Biochemist: The target is methylmalonyl-CoA epimerase from a Chloroflexota bacterium: MKRVHHVGIAVADLDAAIKLYTDTLGGRLERRGRVEGLEFALIDAGGDELELLAPDDAESAIGKFVKERGPGIHHVAYGVDDIHRELDRLRAAGLEQAGDVRTGVHGTPIVFLHPKSVGGVLTELVQE
The starting design is a 91-residue minibinder: NQKSLVDPDPNITAEEFISTALSAGGGLYMMEFIMGMFFLSDKLSLEESIEFAKELIDELKRRIKNGEDVEANEDLLSIAKSFLKFFKKQQ

Backbone model:
Amino acid sequence: MKRVHHVGIAVADLDAAIKLYTDTLGGRLERRGRVEGLEFALIDAGGDELELLAPDDAESAIGKFVKERGPGIHHVAYGVDDIHRELDRLRAAGLEQAGDVRTGVHGTPIVFLHPKSVGGVLTELVQE
Amino acid sequence: NQKSLVDPDPNITAEEFISTALSAGGGLYMMEFIMGMFFLSDKLSLEESIEFAKELIDELKRRIKNGEDVEANEDLLSIAKSFLKFFKKQQ
């Protein structure tokens, strides 16, 4: 693990969250958009990325998450130089992956870790 | 009707589980599937978790063979296999 790549944060209201993370907390809005099921925003926080995830309707996956668990951290992604080498090292230390390595939305290799092997945290590795 | 797997019904079928995960927007279907398996396994015995993982694998293979959401279901199949392996190690 080299660094935090991004933190995914589920929020109820994207506009309010952008204002909080920019005007109040001092981050910078890099990009926002909409895909099926969610609105999102990428916030630069001193060189690190926050990924704000808001529901486009209350019955979406993010909408249900916010309703049932409240707004908060959804997942953590860690940046790695070589995802296969890092997986070999992590496997030797007893951590388990959840599924195969695949191409993520940013066009680089990603893999998820089994939540029980990392203390119940939804965790992603992203090759930089 | 379930639109997320944050609090899955312990009696959810493999078909319902997969469909619910695939309905997650923004490419979140793998995260929903992983999270759903984690939360569901906390409600099931180890033996029940193993059996459910096998049911997921069988249904995912059927969907892939029938040409249904092949790329997404191949991702989910790899995850289901990882969970089965993890649960079997705990026996």
């Amino acid at each position: 693990m080299k660094r935090v790549h991004h933190v995914g944060i589920a929020v109820a209201d994207l506009d309010a969250a952008i204002k909080l993370y920019t005007d109040t907390l001092g981050g910078r809005l890099e990009r926002r958009g909409r895909v099926e099921g969610l609105e999102f925003a990428l916030i630069d926080a001193g060189g690190d990325e926050l990924e704000l995830l808001a529901p486009d309707d209350a019955e979406s996956a993010i909408g249900k998450f916010v309703k049932e668990r409240g707004p908060g951290i959804h997942h953590v992604a860690y940046g790695v130089d070589d995802i296969h080498r890092e997986l070999d090292r992590l496997r030797a230390a007893g951590l388990e992956q959840a599924g195969d390595v695949r191409t993520g939305v940013h066009g680089t290799p990603i893999v998820f870790l089994h939540p029980k092997s990392v203390g119940g945290v939804l965790t992603e590795l992203v090759q930089e | 009707n379930q639109k997320s797997l944050v609090d899955p019904d312990p009696n959810i079928t493999a078909e319902e589980f997969i469909s619910t995960a695939l309905s997650a927007g923004g490419g979140l279907y793998m995260m929903e599937f992983i999270m759903g398996m984690f939360f569901l396994s906390d409600k099931l015995s180890l033996e029940e978790s193993i059996e459910f993982a096998k049911e997921l694998i069988d249904e995912l293979k059927r969907r892939i063979k029938n040409g249904e959401d092949v790329e997404a279901n191949e991702d989910l199949l790899s995850i289901a296999k990882s969970f089965l392996k993890f649960f079997k190690k705990q026996q």
How does it sit?

Structural biologist: Its second helix lies against target strand residues, including His74, His75 and Phe112. Its fourth helix follows the target loop around Gly99, and its N-terminal loop meets the target helix bearing Phe65. All structures and outcomes here are computed predictions, not measurements.

Biochemist: Do the binder mutations Val6→Tyr and Ile34→Trp weaken the interaction?

Structural biologist: Yes, the prediction is far worse, with no reliable pose. Val6 rests on the target's Phe65, Glu68 and Arg69, and second-helix Ile34 on its Ala98, Phe112, Pro115 and Leu122. Either aromatic replacement might be too bulky.

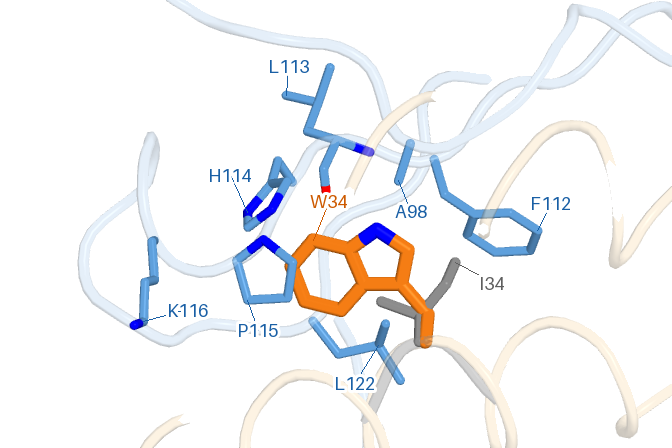
Ile34→Trp overlaid on the parent pose near target Phe112 and Pro115, with the old side chain gray, the new orange and target residues blue. Each close-up shows one of several predicted models, with close polar atoms joined by dashes; only those that persist from model to model count as bonds in the text.

Biochemist: What do Met31→Trp and Phe86→His do to affinity?

Structural biologist: They raise predicted affinity, and this candidate becomes the parent sequence. Second-helix Trp31 keeps methionine's contacts with target His74, His75, Phe112 and Leu122, and also reaches Thr123 and Glu124. Fourth-helix His86 retains phenylalanine's packing and adds a hydrogen bond to target Glu96. Either mutation could be responsible.

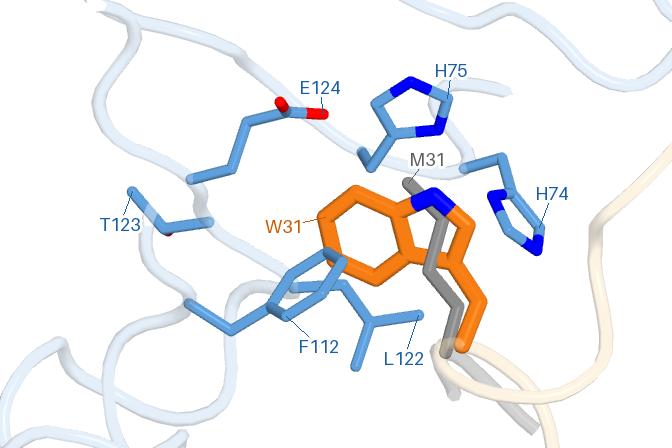
Met31→Trp beside target His74, His75, Phe112 and Glu124.

Biochemist: Are Tyr29→Met and Phe83→His favourable or unfavourable?

Structural biologist: Very unfavourable in the model, which finds no convincing placement. Binder Tyr29 only grazes target Arg102, while fourth-helix Phe83 lies against target His114. A more polar ring may suit that spot poorly, but the mutations cannot be separated.

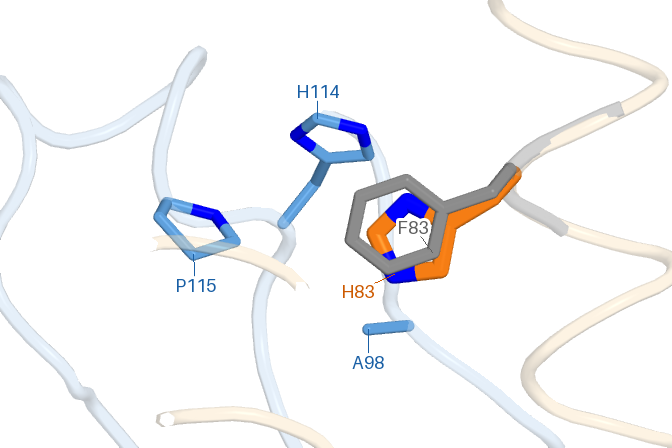
Phe83→His overlaid on the parent pose near target Ala98, His114 and Pro115.

Biochemist: How do Ser78→Trp and Ile79→Met look for binding?

Structural biologist: Poor; predicted binding deteriorates sharply and the pose becomes uncertain. Both original fourth-helix residues touch target Gly99, and Ser78 hydrogen-bonds to the backbone of target Asp100. Such a close approach probably leaves little room for tryptophan.

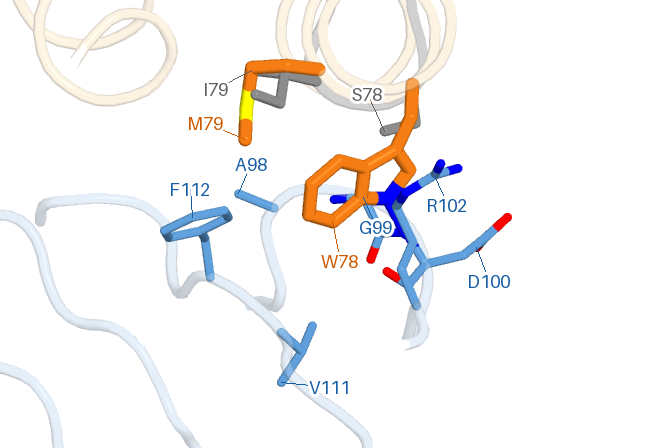
Ser78→Trp and Ile79→Met near target Gly99, Asp100 and Arg102.

Biochemist: Does Ser78→Asn alone weaken the interaction?

Structural biologist: Yes, greatly in the prediction, again without a dependable pose. Asparagine can form hydrogen bonds, so serine's small size and exact reach to the target backbone seem to matter.

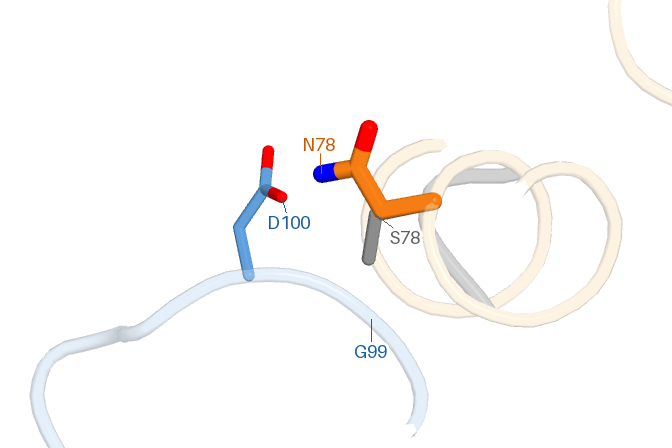
Ser78→Asn beside target Gly99 and Asp100.

Biochemist: What does Lys89→Glu do to affinity?

Structural biologist: It leaves predicted affinity about the same, so the parent sequence stays. Near the fourth helix's end, a salt bridge to target Glu96 gives way to neighbouring negative charges. Perhaps water screens this pair.

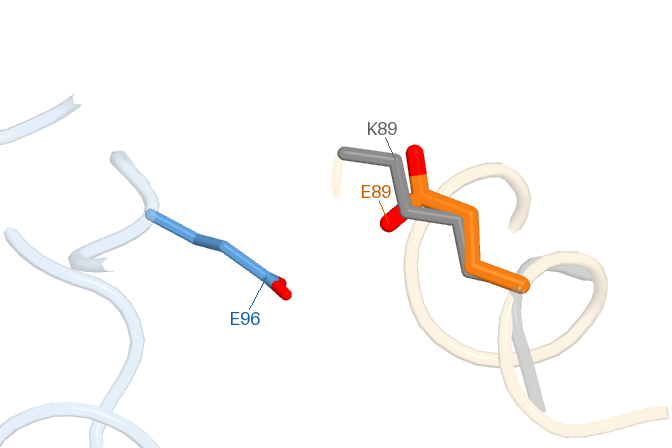
Lys89→Glu beside target Glu96.

Biochemist: Is Phe39→Asp favourable or unfavourable?

Structural biologist: Favourable by prediction, and it joins the parent sequence. On the second helix, phenylalanine merely leans on target Arg69, whereas aspartate forms a salt bridge, which plausibly explains the gain. Binder Met35 also picks up Arg69 as Val6 loses it.

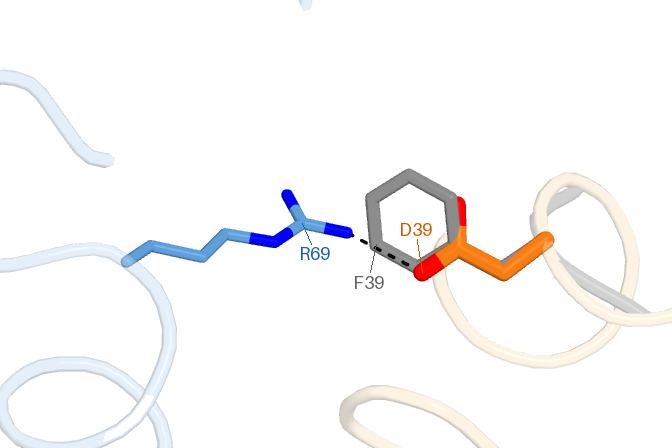
Phe39→Asp beside target Arg69.

Biochemist: How does neighbouring Phe38→Asp look?

Structural biologist: Promising: modelled binding improves, and this too is carried forward. Aspartate loses phenylalanine's contact with target Gly120 but stays against Pro115 and Lys116. Both it and binder Asp42 now form salt bridges with that lysine, so complementary charge apparently outweighs aromatic bulk here.

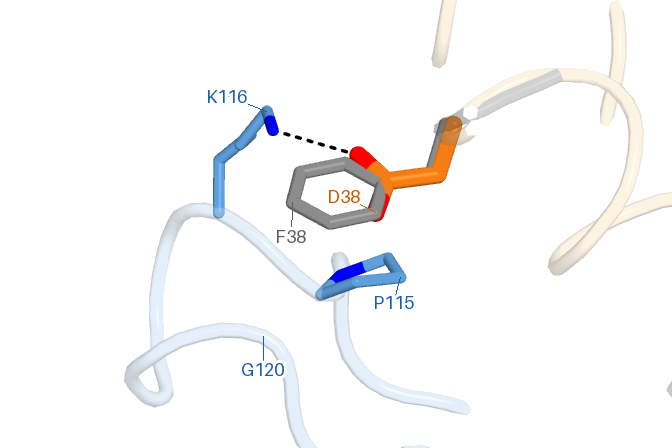
Phe38→Asp near target Pro115, Lys116 and Gly120.

Biochemist: Does the reversion Trp31→Met weaken the interaction?

Structural biologist: No, the predicted interaction is essentially unaffected, and Trp31 stays. Methionine gives up target Thr123 and Glu124, while binder Ile34 regains target Leu122. Tryptophan's extra reach looks dispensable, hinting that His86 supplied the earlier gain, though the background has since changed.

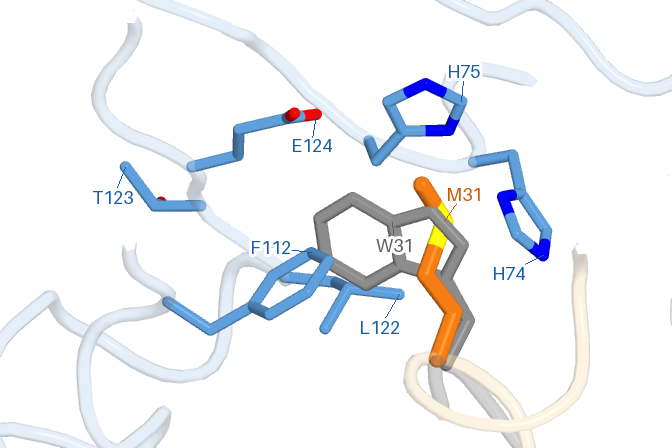
Trp31→Met near target His74, His75, Thr123 and Glu124.

Biochemist: What does Ile34→Phe do to affinity?

Structural biologist: It reduces predicted affinity severely. The ring keeps target Phe112 and Pro115 and gains Leu122 but loses Ala98, while binder His86 slips off target Lys116. This hydrophobic patch seems particular about shape.

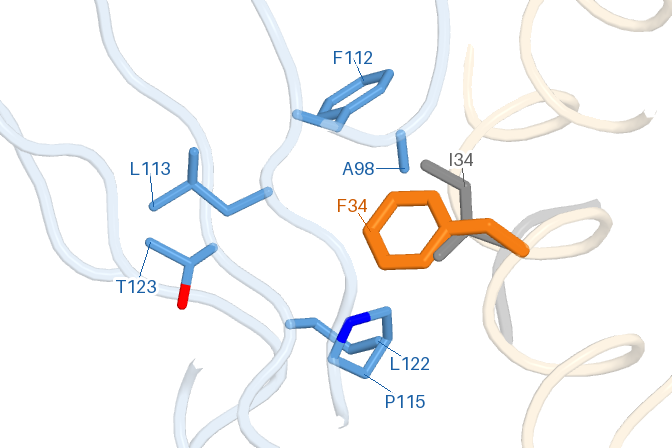
Ile34→Phe among target Ala98, Phe112, Pro115 and Leu122.

Biochemist: Is Trp31→Asn favourable or unfavourable?

Structural biologist: Strongly unfavourable in the model. Asparagine loses target His75, Thr123 and Glu124, and binder Leu28 and Met35 lose some of their packing. Since methionine is tolerated, the site probably needs a long, largely nonpolar side chain.

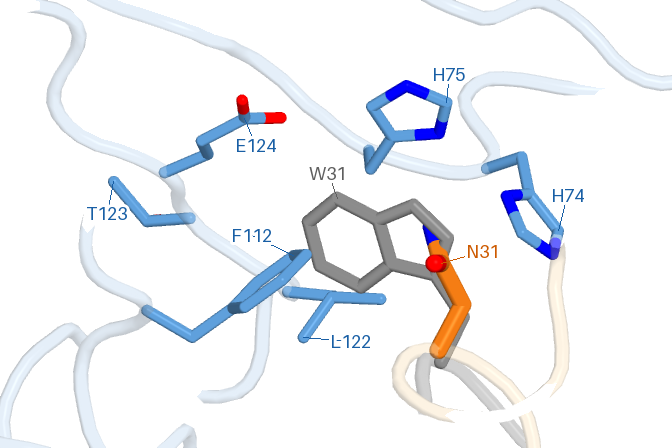
Trp31→Asn near target His74, His75, Phe112 and Leu122.

Biochemist: How does Ala24→Lys look?

Structural biologist: Poor; computed binding falls a long way. This loop alanine just brushes target Ala61, and lysine lies against target Ser60 instead. The contacts do not explain so large a drop.

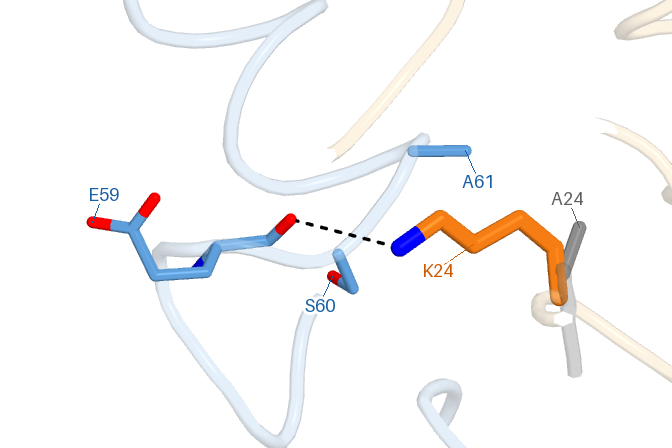
Ala24→Lys near target Glu59, Ser60 and Ala61.

Biochemist: Does Lys89→Gln weaken the interaction?

Structural biologist: No, the prediction hardly moves, and the parent sequence stays. Glutamine makes only glancing contact with target Glu96, again suggesting that the salt bridge contributes little.

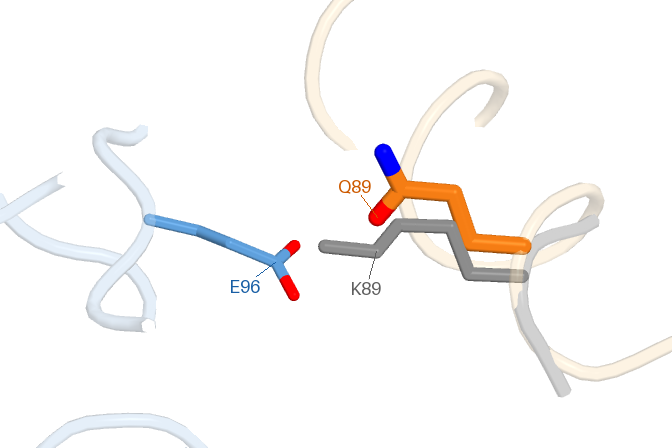
Lys89→Gln beside target Glu96.

Biochemist: What does Phe83→Gln do to affinity?

Structural biologist: It lowers predicted affinity greatly. Glutamine still touches target His114 and even hydrogen-bonds to it, as does binder His86, which loses target Lys116. Those bonds apparently cannot replace a nonpolar ring, consistent with the His83 candidate.

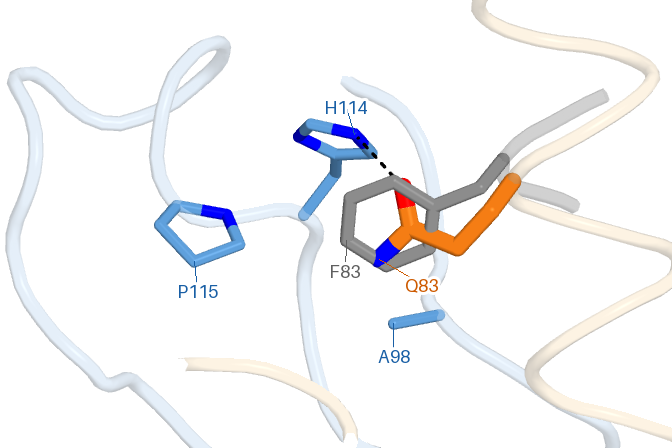
Phe83→Gln near target Ala98, His114 and Pro115.

Biochemist: Is Ile34→Asp favourable or unfavourable?

Structural biologist: Highly unfavourable in the prediction, with no trustworthy pose. Isoleucine covers target Ala98, Phe112 and Pro115, where burying a carboxylate would probably be costly.

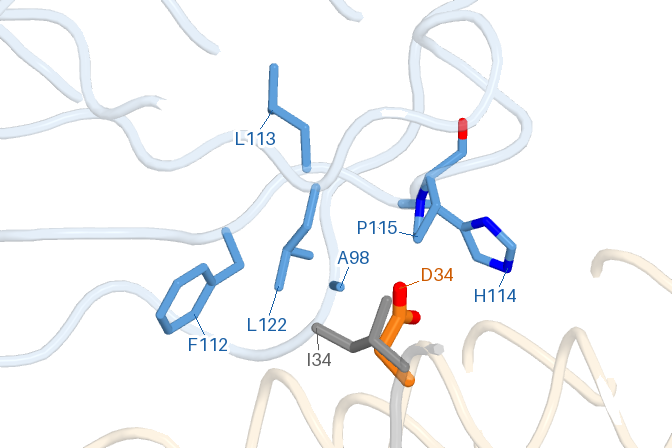
Ile34→Asp near target Ala98, Phe112 and Pro115.

Biochemist: How does Val6→Pro look?

Structural biologist: Poor; predicted binding declines, though less drastically. Proline keeps target Glu68 and gains Arg69 but leaves Lys64 and Phe65, while binder Lys3 and Ser4 also lose contacts. Its rigid backbone may reshape the N-terminal loop.

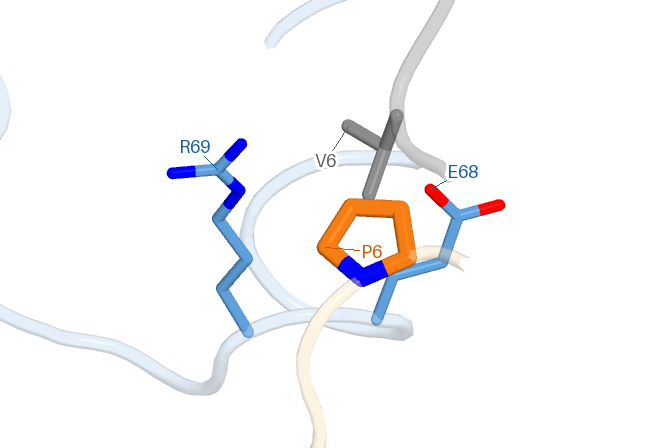
Val6→Pro near target Glu68 and Arg69, with the old binder overlaid on the new pose.

Biochemist: Do Leu28→Trp and Trp31→Ile weaken the interaction?

Structural biologist: Yes, by a wide margin in the model. Second-helix Trp28 keeps target Leu38 but trades Ile62 for Leu53, His74 and His75, while Ile31 retains only target Phe112 and Leu122. Reaching the histidines from another position apparently does not compensate, though either mutation could be at fault.

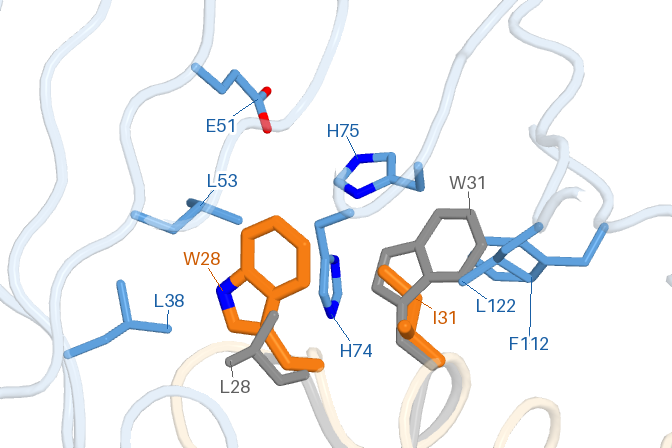
Leu28→Trp and Trp31→Ile near target Leu38, His74, His75 and Phe112.

Biochemist: What do Asp7→Glu and Lys89→Arg do to affinity?

Structural biologist: They leave predicted affinity much as it is, and neither is kept. In the N-terminal loop, Asp7 sits near the like-charged target Glu68, which Glu7 scarcely meets. Arg89 preserves the salt bridge to target Glu96. Both mutations conserve charge, which may explain the indifference.

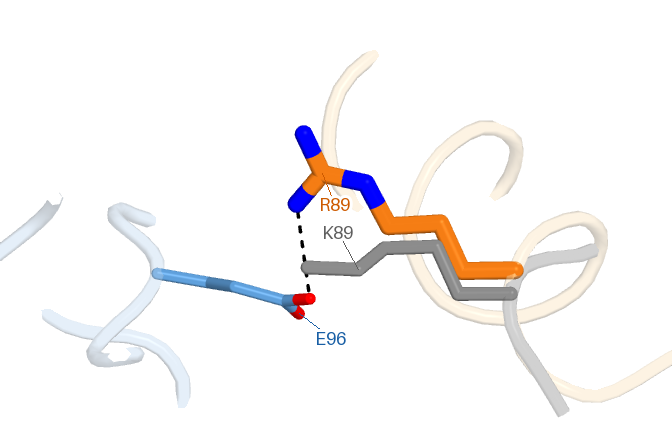
Lys89→Arg beside target Glu96.

Biochemist: Are Met35→Tyr and Asp75→Glu favourable or unfavourable?

Structural biologist: Very unfavourable by prediction. Yet second-helix Tyr35 keeps methionine's contacts with target Phe65, Arg69 and Leu122, and fourth-helix Glu75 keeps the salt bridge to target Arg102. The contacts offer no explanation and single out neither mutation.

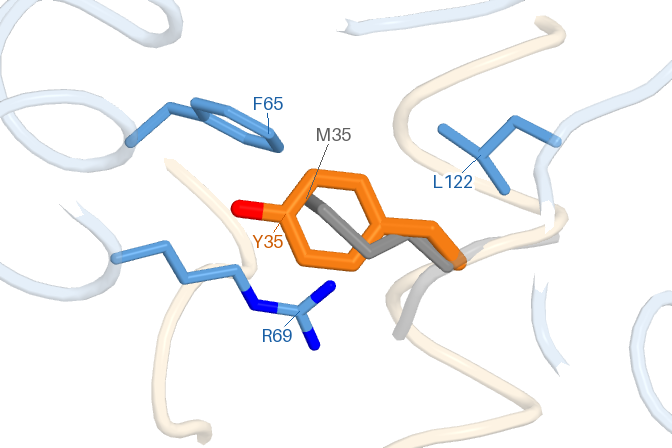
Met35→Tyr near target Phe65, Arg69 and Leu122.

Biochemist: Which design is best overall?

Structural biologist: The one carrying Met31→Trp, Phe38→Asp, Phe39→Asp and Phe86→His, predicted to bind far better than the start, with a confidently modelled interface: NQKSLVDPDPNITAEEFISTALSAGGGLYMWEFIMGMDDLSDKLSLEESIEFAKELIDELKRRIKNGEDVEANEDLLSIAKSFLKHFKKQQ

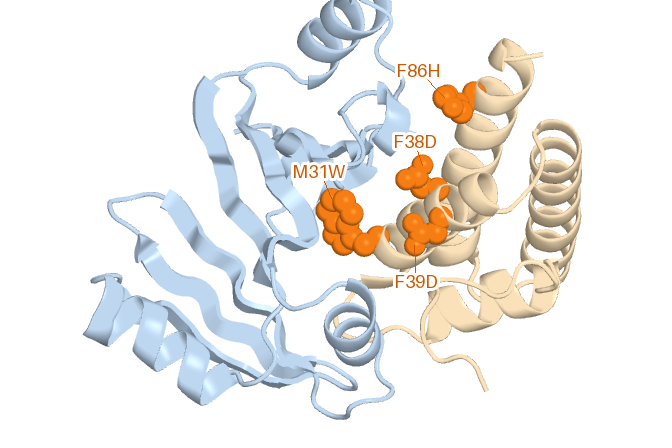
The final complex, with the target pale blue, the binder pale orange and side chains differing from the start as orange spheres.

Biochemist: What does this target want from a binder?

Structural biologist: The predictions favour a fitted nonpolar centre with acidic residues alongside. Binder position 31 suits tryptophan or methionine against target His74, His75 and Phe112, and position 34 suits isoleucine against target Ala98 and Pro115. Aspartates at binder positions 38 and 39 complement target Lys116 and Arg69.

On the binder's fourth helix, they favour small Ser78 against the target backbone and Phe83 against target His114. His86 may help by bonding to target Glu96, while position 89 tolerates either charge or none. Binder Leu28, Met35 and Asp75 are safest retained, although their mutations appear only in pairs.

The predictions argue against aromatic or acidic residues at binder position 34, asparagine at 31, anything larger than serine at 78, polar replacements at 83, lysine at 24 and proline at 6.